# Editing a nanobody against a colicin-like immunity protein

A tyrosine on a helix, with small residues and acidic side chains nearby, marks this site on the self-protective colicin-like immunity protein from an unclassified Butyrivibrio.

Target: MEKVLGLFKELLQFFKNYGDSRITPQYKSLQGAIEYLESDALEEDKVDCIEACYRSLYPPREGLSEFYVFNKDADRMNEINSELERIKGELGRAVAAVLDQ

Starting nanobody: QVQLQESGGGLVQSGGSLRLSCAASRNILSTFGMGWYRQAPGNQRELVASISVRGGTKYVDSVKGRFTISRDIAENTVYLQMNSLNPEDTAVYYCKGGNYGPLGYEDYWGKGTQVTVSS

Predicted structure:
């Protein structure tokens, strides 16, 4: 639970730094999920929130599957997108761990 | 918008019982987690009992075994059965509903119902 919350916050900050209109739905979904996870909701409702938010990050089109940050400096571009891929990988594992319990 | 209306509060002697009701203005109990909170004068509002979307319950230790949260989804109503009341249970009791949805997190509060337990 705490690990997923932290990674949602990292991803939200990444979107604040590098996002654009392509991921506005994902940005809003993360904001709502972070607020809900910090609320007094019961843990099983928070688990359902995590699942719903994670699914919203990966819709059939667009979302995180298709999101890529362009930068004309190739080294900078690789740094930015490597950070995104780290967050995505850690988040997927953390979410899977929460949902398997 | 959703409106929550509490009822069932009042004055009761120590050792007595009350049943609080929280009526929702539309059918939200299949998608919202619900809870009862209370606030005594000079204190912060505290969680008393909650019920998840799936029907799981949680209670603060001071009310375990005495209070029971339940719901009737068809009637859009959440209940708090309060038994073996003591003066420390005196407070305004509030109903809260919360949901994570497409527009983000939303919550709604009732206006409260007074419970007073005399010694």
């Amino acid at each position: 639970m705490e690990k997923v919350l932290g990674l949602f916050k990292e991803l939200l900050q990444f979107f604040k730094n590098y996002g654009d209109s392509r991921i506005t739905p994902q940005y809003k979904s993360l904001q709502g999920a972070i607020e809900y996870l910090e609320s007094d909701a019961l843990e099983e409702d928070k688990v359902d929130c995590i699942e719903a938010c994670y699914r919203s990050l990966y819709p059939p089109r667009e979302g995180l599957s298709e999101f890529y940050v362009f930068n004309k400096d190739a080294d900078r571009m690789n740094e930015i997108n490597s950070e995104l891929e780290r967050i995505k990988g850690e988040l997927g594992r953390a979410v899977a761990a929460v949902l398997d319990q | 918008q959703v409106q929550l209306q509490e009822s069932g509060g009042g004055l009761v002697q120590s050792g007595g019982s009350l049943r609080l009701s929280c009526a929702a203005s539309r059918n939200i109990l299949s998608t919202f987690g619900m809870g009862w909170y209370r606030q005594a004068p000079g204190n912060q509002r505290e969680l008393v009992a909650s019920i998840s979307v799936r029907g799981g319950t949680k209670y603060v230790d001071s009310v375990k075994g005495r209070f029971t949260i339940s719901r009737d989804i068809a009637e859009n109503t959440v209940y708090l059965q309060m038994n073996s009341l003591n003066p420390e249970d005196t407070a305004v009791y509030y109903c809260k509903g919360g949901n994570y949805g497409p527009l983000g997190y939303e919550d709604y509060w009732g206006k409260g119902t007074q419970v007073t337990v005399s010694s």

All structures and binding changes here are computed, with nothing measured at the bench. Numbering is sequential along each chain, not by an antibody scheme.

Initially, the binder's CDR3 loop rests Tyr100 and Tyr105 against target Tyr36 and its neighbours, while CDR2 meets target Leu42, Glu44, Asp45 and Asp48. Each candidate edits the best binder so far, the incumbent, and is compared with it.

## Phenylalanine in place of Ser50, glycine in place of Arg54, leucine in place of Tyr100

What comes of editing both loops together?

Prediction: The candidate greatly underperforms in silico. Previously, Ser50 grazed target Leu42, Arg54 formed a salt bridge with target Asp48, and Tyr100 lay against the helices. No reliable pose emerges, so blame cannot be divided.

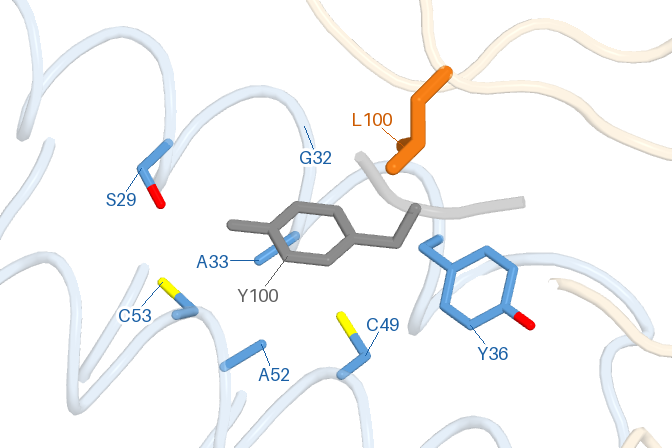
Leucine (orange) in place of Tyr100 (gray), overlaid on the earlier pose, with target residues including Ser29 and Tyr36 (blue). In every panel, a dashed line is a polar contact in that particular model; the text follows the consensus of the predictions, so the two can differ.

## Histidine in place of Arg54, tyrosine in place of Gly55, serine in place of Gly56

How does this rewritten CDR2 stretch fare?

Prediction: It underperforms in silico. His54 hydrogen-bonds to target Asp48 and Ser56 to target Glu44, but Tyr55 finds no lasting partner and binder Ser52 loses its packing against Glu44. Giving up the salt bridge may contribute.

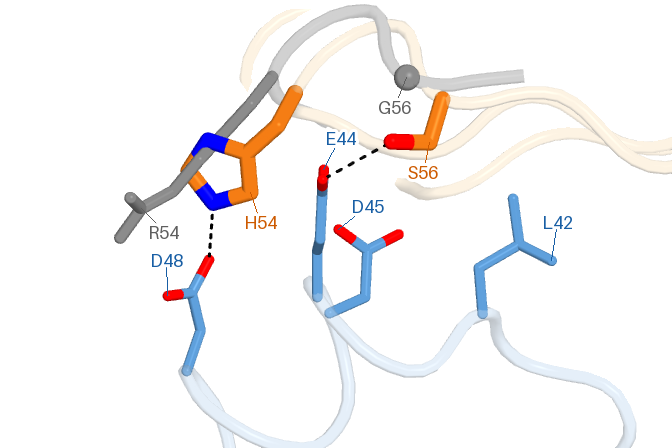
Histidine in place of Arg54 and serine in place of Gly56, near target Glu44 and Asp48.

## Serine in place of Gly104

Does a small side chain matter here in CDR3?

Prediction: In silico, serine underperforms by a wide margin. Glycine only brushed target Gly32, and the candidate cannot be placed reliably. The loop may need glycine's compactness or backbone freedom.

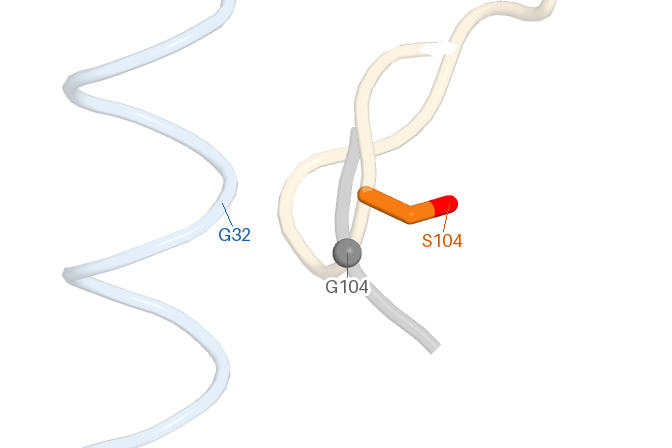
Serine in place of Gly104, near target Gly32.

## Arginine in place of Ser50, threonine in place of Val53, phenylalanine in place of Tyr100

What if CDR2 gains polarity while CDR3 loses some?

Prediction: The candidate outperforms in silico and becomes the incumbent. Where serine grazed target Leu42, Arg50 packs against it and target Asp40, hydrogen-bonding to the latter's backbone. Thr53, shaped like valine but bearing a hydroxyl, keeps the contacts with target Asp45 and adds a hydrogen bond. Binder Arg54 gains packing against target Glu44.

Phe100 gives up tyrosine's hydrogen bonds to target Ser29 but still covers the largely nonpolar patch of Gly32, Ala33, Tyr36, Cys49, Ala52 and Cys53. No edit can be credited alone.

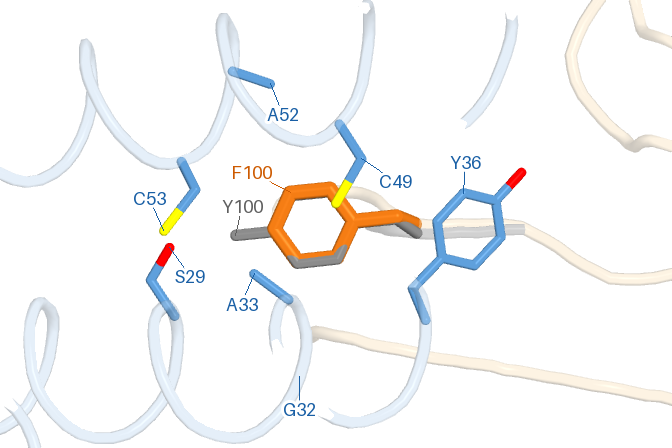
Phenylalanine in place of Tyr100, near target Ser29, Tyr36 and Cys49.

## Arginine in place of Asn99

What does a positive charge do in CDR3?

Prediction: Arginine outperforms in silico and is kept. Both residues merely skim target Tyr36, so contacts do not explain the gain. Longer-range attraction to the acidic site is one possibility.

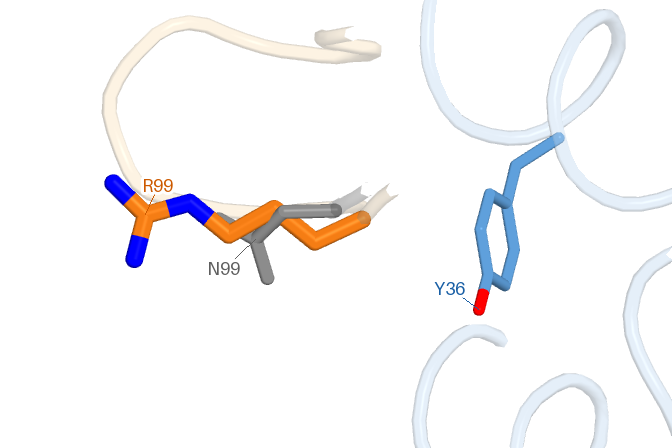
Arginine in place of Asn99, near target Tyr36.

## Serine in place of Gly98

How does the neighbouring position respond to a side chain?

Prediction: This edit outperforms in silico and carries forward. Contact with target Tyr36 stays marginal and offers no explanation, though serine might steady the loop.

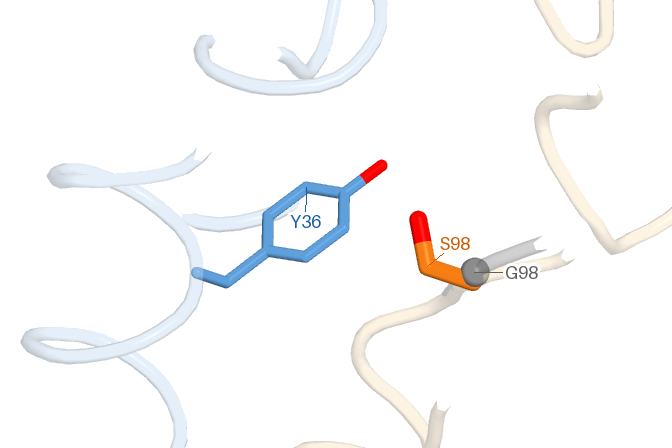
Serine in place of Gly98, near target Tyr36.

## Glutamine in place of Phe100

How does an amide compare with the ring?

Prediction: Glutamine heavily underperforms in silico. It still meets target Gly32, Tyr36 and Cys49 but loses Ser29, Ala33, Ala52 and Cys53, while binder Leu47 gains contact with target Asp40. A flexible polar chain probably covers this patch poorly.

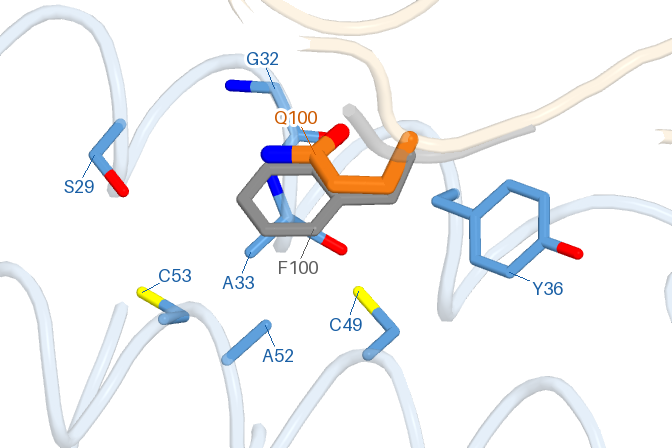
Glutamine in place of Phe100, near target Ala33, Tyr36 and Cys53.

## Lysine in place of Arg99

Does the kind of positive group matter?

Prediction: The two are about level in silico, and arginine stays. Lysine likewise only skims target Tyr36, consistent with charge mattering more than shape here.

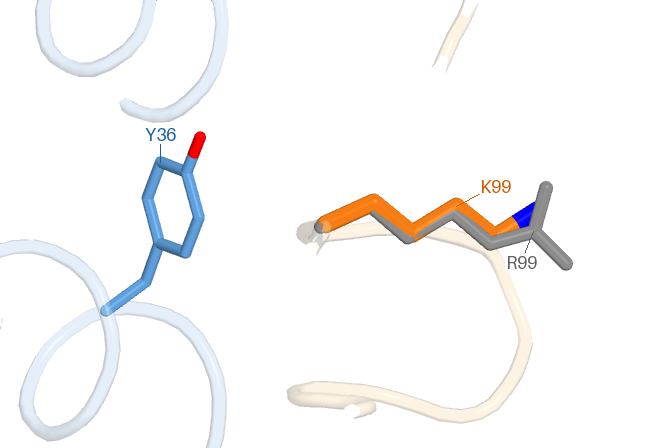
Lysine in place of Arg99, near target Tyr36.

## Aspartate in place of Tyr105

What happens when this CDR3 ring becomes a short acid?

Prediction: The candidate underperforms in silico. Aspartate retains tyrosine's contacts with target Gly32, Glu35 and Tyr36, and binder Leu47 reaches target Asp40. However, the new negative charge sits close to Glu35, suggesting repulsion.

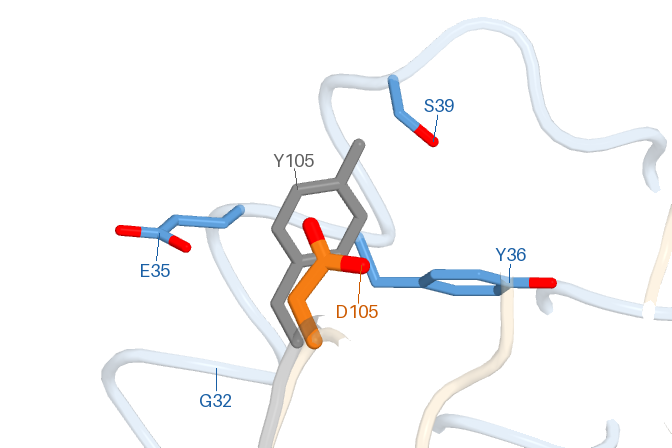
Aspartate in place of Tyr105, near target Glu35 and Tyr36.

## Asparagine in place of Tyr105

And when it becomes a short amide?

Prediction: Asparagine outperforms in silico and joins the incumbent. It sheds packing against target Glu35 and Tyr36 but stays on Gly32 and hydrogen-bonds to its backbone. Binder Leu47 meets target Asp40, as it did with aspartate, so the new bond from an uncharged side chain is the likelier explanation.

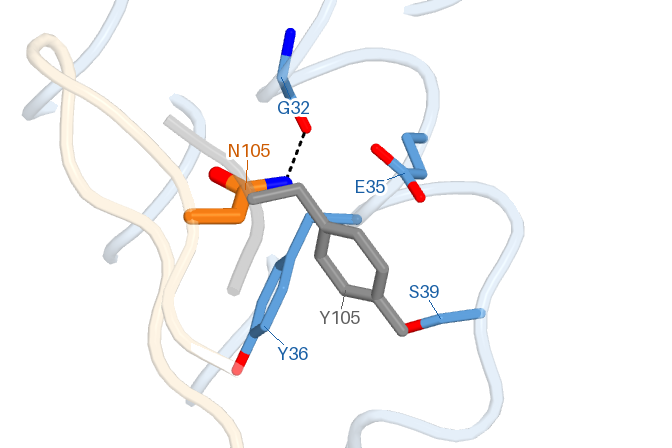
Asparagine in place of Tyr105, near target Gly32 and Glu35.

## Valine in place of Ser52

How does a branched, nonpolar residue suit this CDR2 position?

Prediction: It underperforms sharply in silico. Serine nestled against target Leu42 and Glu44, hydrogen-bonding to the latter, whereas valine yields no dependable pose. The missing hydroxyl or added bulk could be responsible.

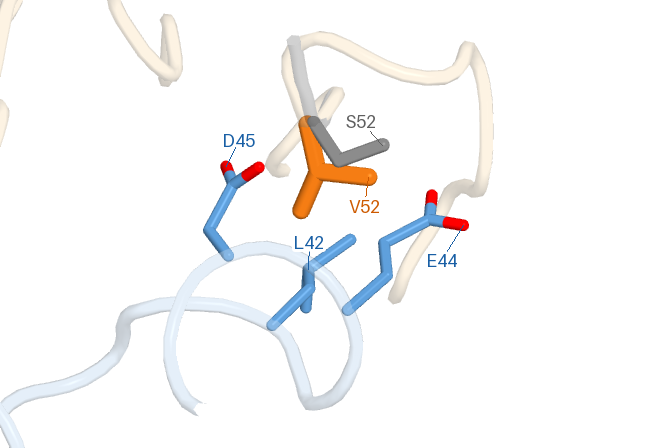
Valine in place of Ser52, overlaid on the earlier pose near target Leu42 and Glu44.

## Glutamine in place of Asn105

What does lengthening the amide do?

Prediction: In silico, the candidate greatly underperforms. Packing shifts from target Gly32 to Glu35 and Tyr36, and the hydrogen bond moves to Tyr36's backbone. The extra methylene apparently carries the amide past its better partner.

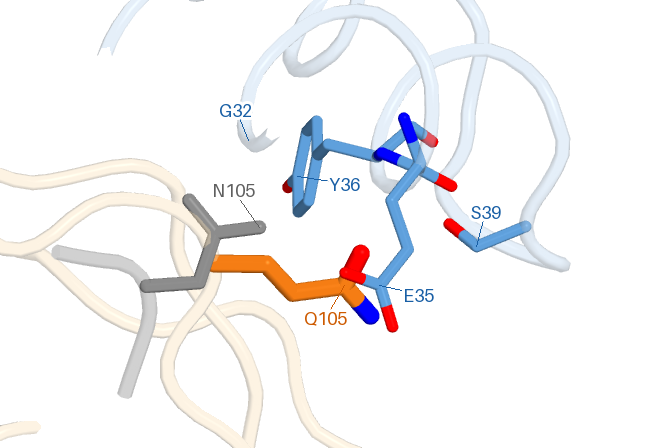
Glutamine in place of Asn105, near target Gly32, Glu35 and Tyr36.

## Phenylalanine in place of Ser52, isoleucine in place of Thr53, asparagine in place of Arg99

How does a more hydrophobic CDR2 fare alongside a CDR3 reversion?

Prediction: The combination severely underperforms in silico. No trustworthy pose results. The edits remove hydroxyls that faced target Glu44 and Asp45 and undo the earlier gain near target Tyr36, and any of them might contribute.

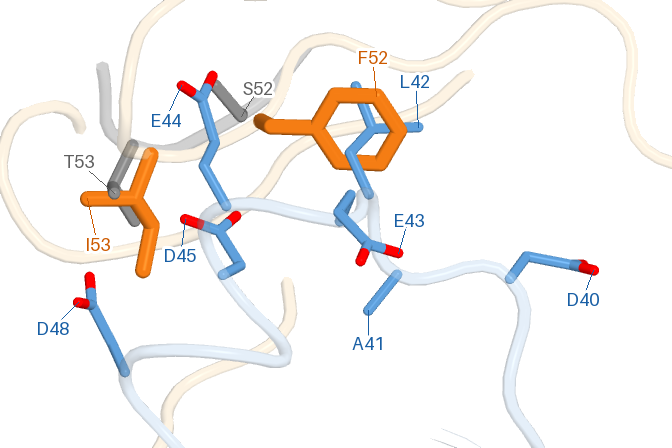
Phenylalanine in place of Ser52 and isoleucine in place of Thr53, overlaid on the earlier pose near target Glu44 and Asp45.

## Arginine in place of Asn105

What about a long, positive side chain here?

Prediction: Arginine underperforms in silico. It leaves target Gly32, lies against Glu35 and Tyr36, and hydrogen-bonds to Glu35's backbone without forming a salt bridge. Opposite charge seemingly does not compensate for asparagine's fit.

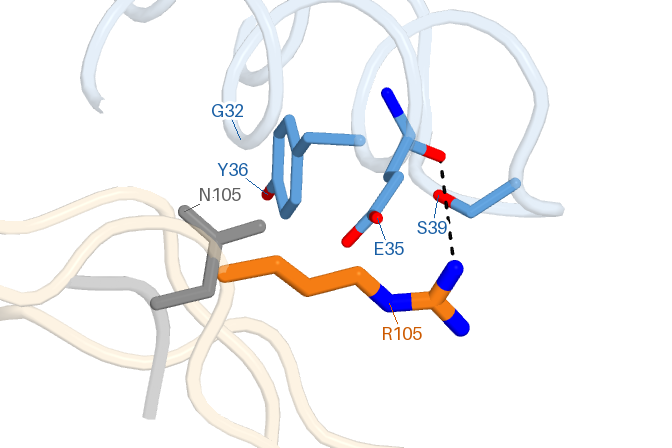
Arginine in place of Asn105, near target Gly32 and Glu35.

## Tyrosine in place of Ser52, lysine in place of Thr53, isoleucine in place of Phe100

What follows from larger CDR2 residues and an aliphatic one in CDR3?

Prediction: This candidate underperforms by a large margin in silico. The replaced residues bonded to target Glu44 and Asp45 and covered the nonpolar patch. Crowding and loss of the ring are plausible causes, but the pose is too uncertain to tell.

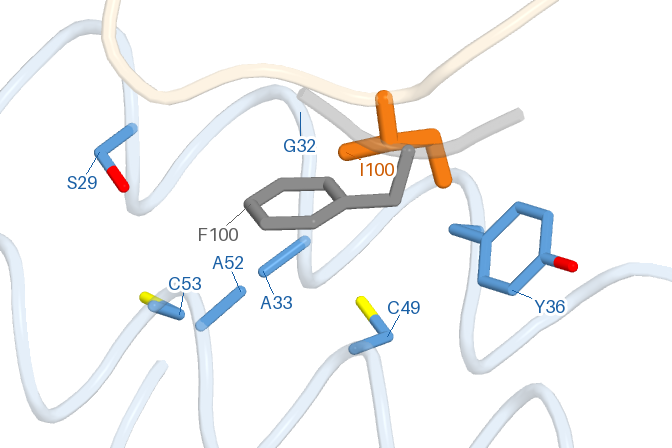
Isoleucine in place of Phe100, near target Tyr36 and Cys49.

## Alanine in place of Gly33

What does an added methyl group do in CDR1?

Prediction: Alanine underperforms in silico. Glycine lightly touched target Asp45, and alanine also brushes target Tyr36. Such faint contacts leave the loss unexplained.

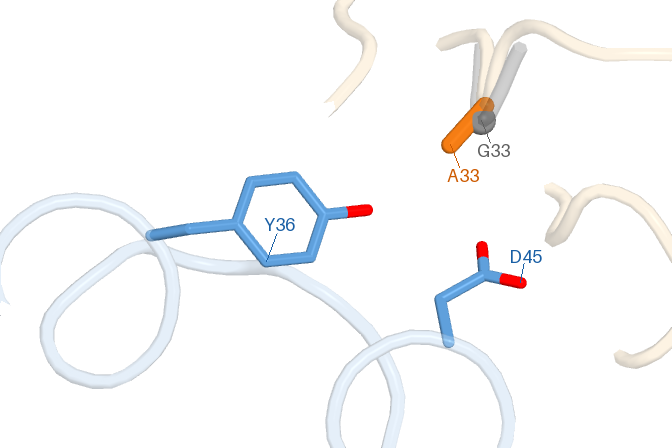
Alanine in place of binder Gly33, near target Tyr36 and Asp45.

## Arginine in place of Phe100

How does a flat, charged group compare with the ring?

Prediction: It strongly underperforms in silico. Arginine hydrogen-bonds to target Ser29's backbone but keeps only Tyr36 and Cys49 as packing partners. Binder Asn105 gains contact with Tyr36, while binder Leu47 and Arg50 lose target Asp40 and Ala41, respectively. As with glutamine, polarity seems ill suited to this patch.

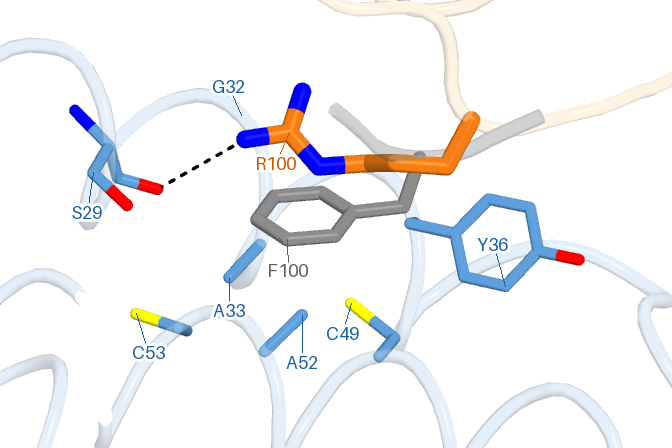
Arginine in place of Phe100, near target Ser29, Tyr36 and Cys49.

## The resulting design

The best design far outperforms the start in silico, with a confidently modelled interface. It carries the edits that introduced Arg50, Thr53, Ser98, Arg99, Phe100 and Asn105.

Final nanobody: QVQLQESGGGLVQSGGSLRLSCAASRNILSTFGMGWYRQAPGNQRELVARISTRGGTKYVDSVKGRFTISRDIAENTVYLQMNSLNPEDTAVYYCKGSRFGPLGNEDYWGKGTQVTVSS

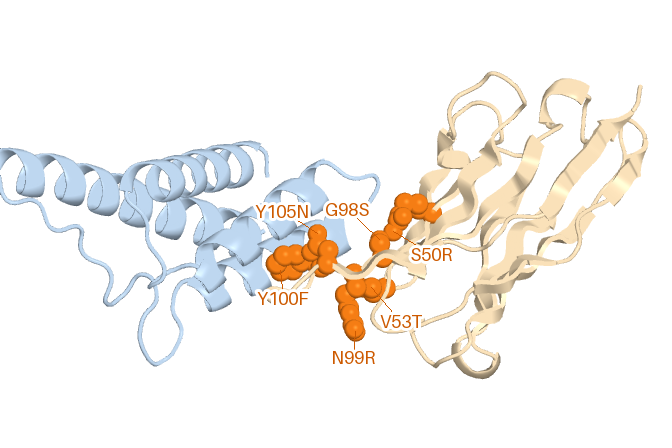
The final complex, with the target pale blue, the binder pale orange and the changed side chains as orange spheres.

## What this target wants

In CDR3, the predictions favor an aromatic ring at binder position 100, covering the nonpolar patch beside target Tyr36, and a short neutral amide at 105, bonding to target Gly32's backbone. Serine at 98 and a positive residue at 99 are also favored, despite little direct contact.

In CDR2, they favor polar partners for the target's acidic stretch: Arg50 at Asp40's backbone, Ser52 at Glu44, Thr53 at Asp45 and Arg54 at Asp48. Of these positions, only 52 is tested alone.

They argue against glutamine or arginine at 100, an acid or a long flexible chain at 105, bulkier hydrophobic residues at 52, and even small side chains in place of binder Gly33 or Gly104.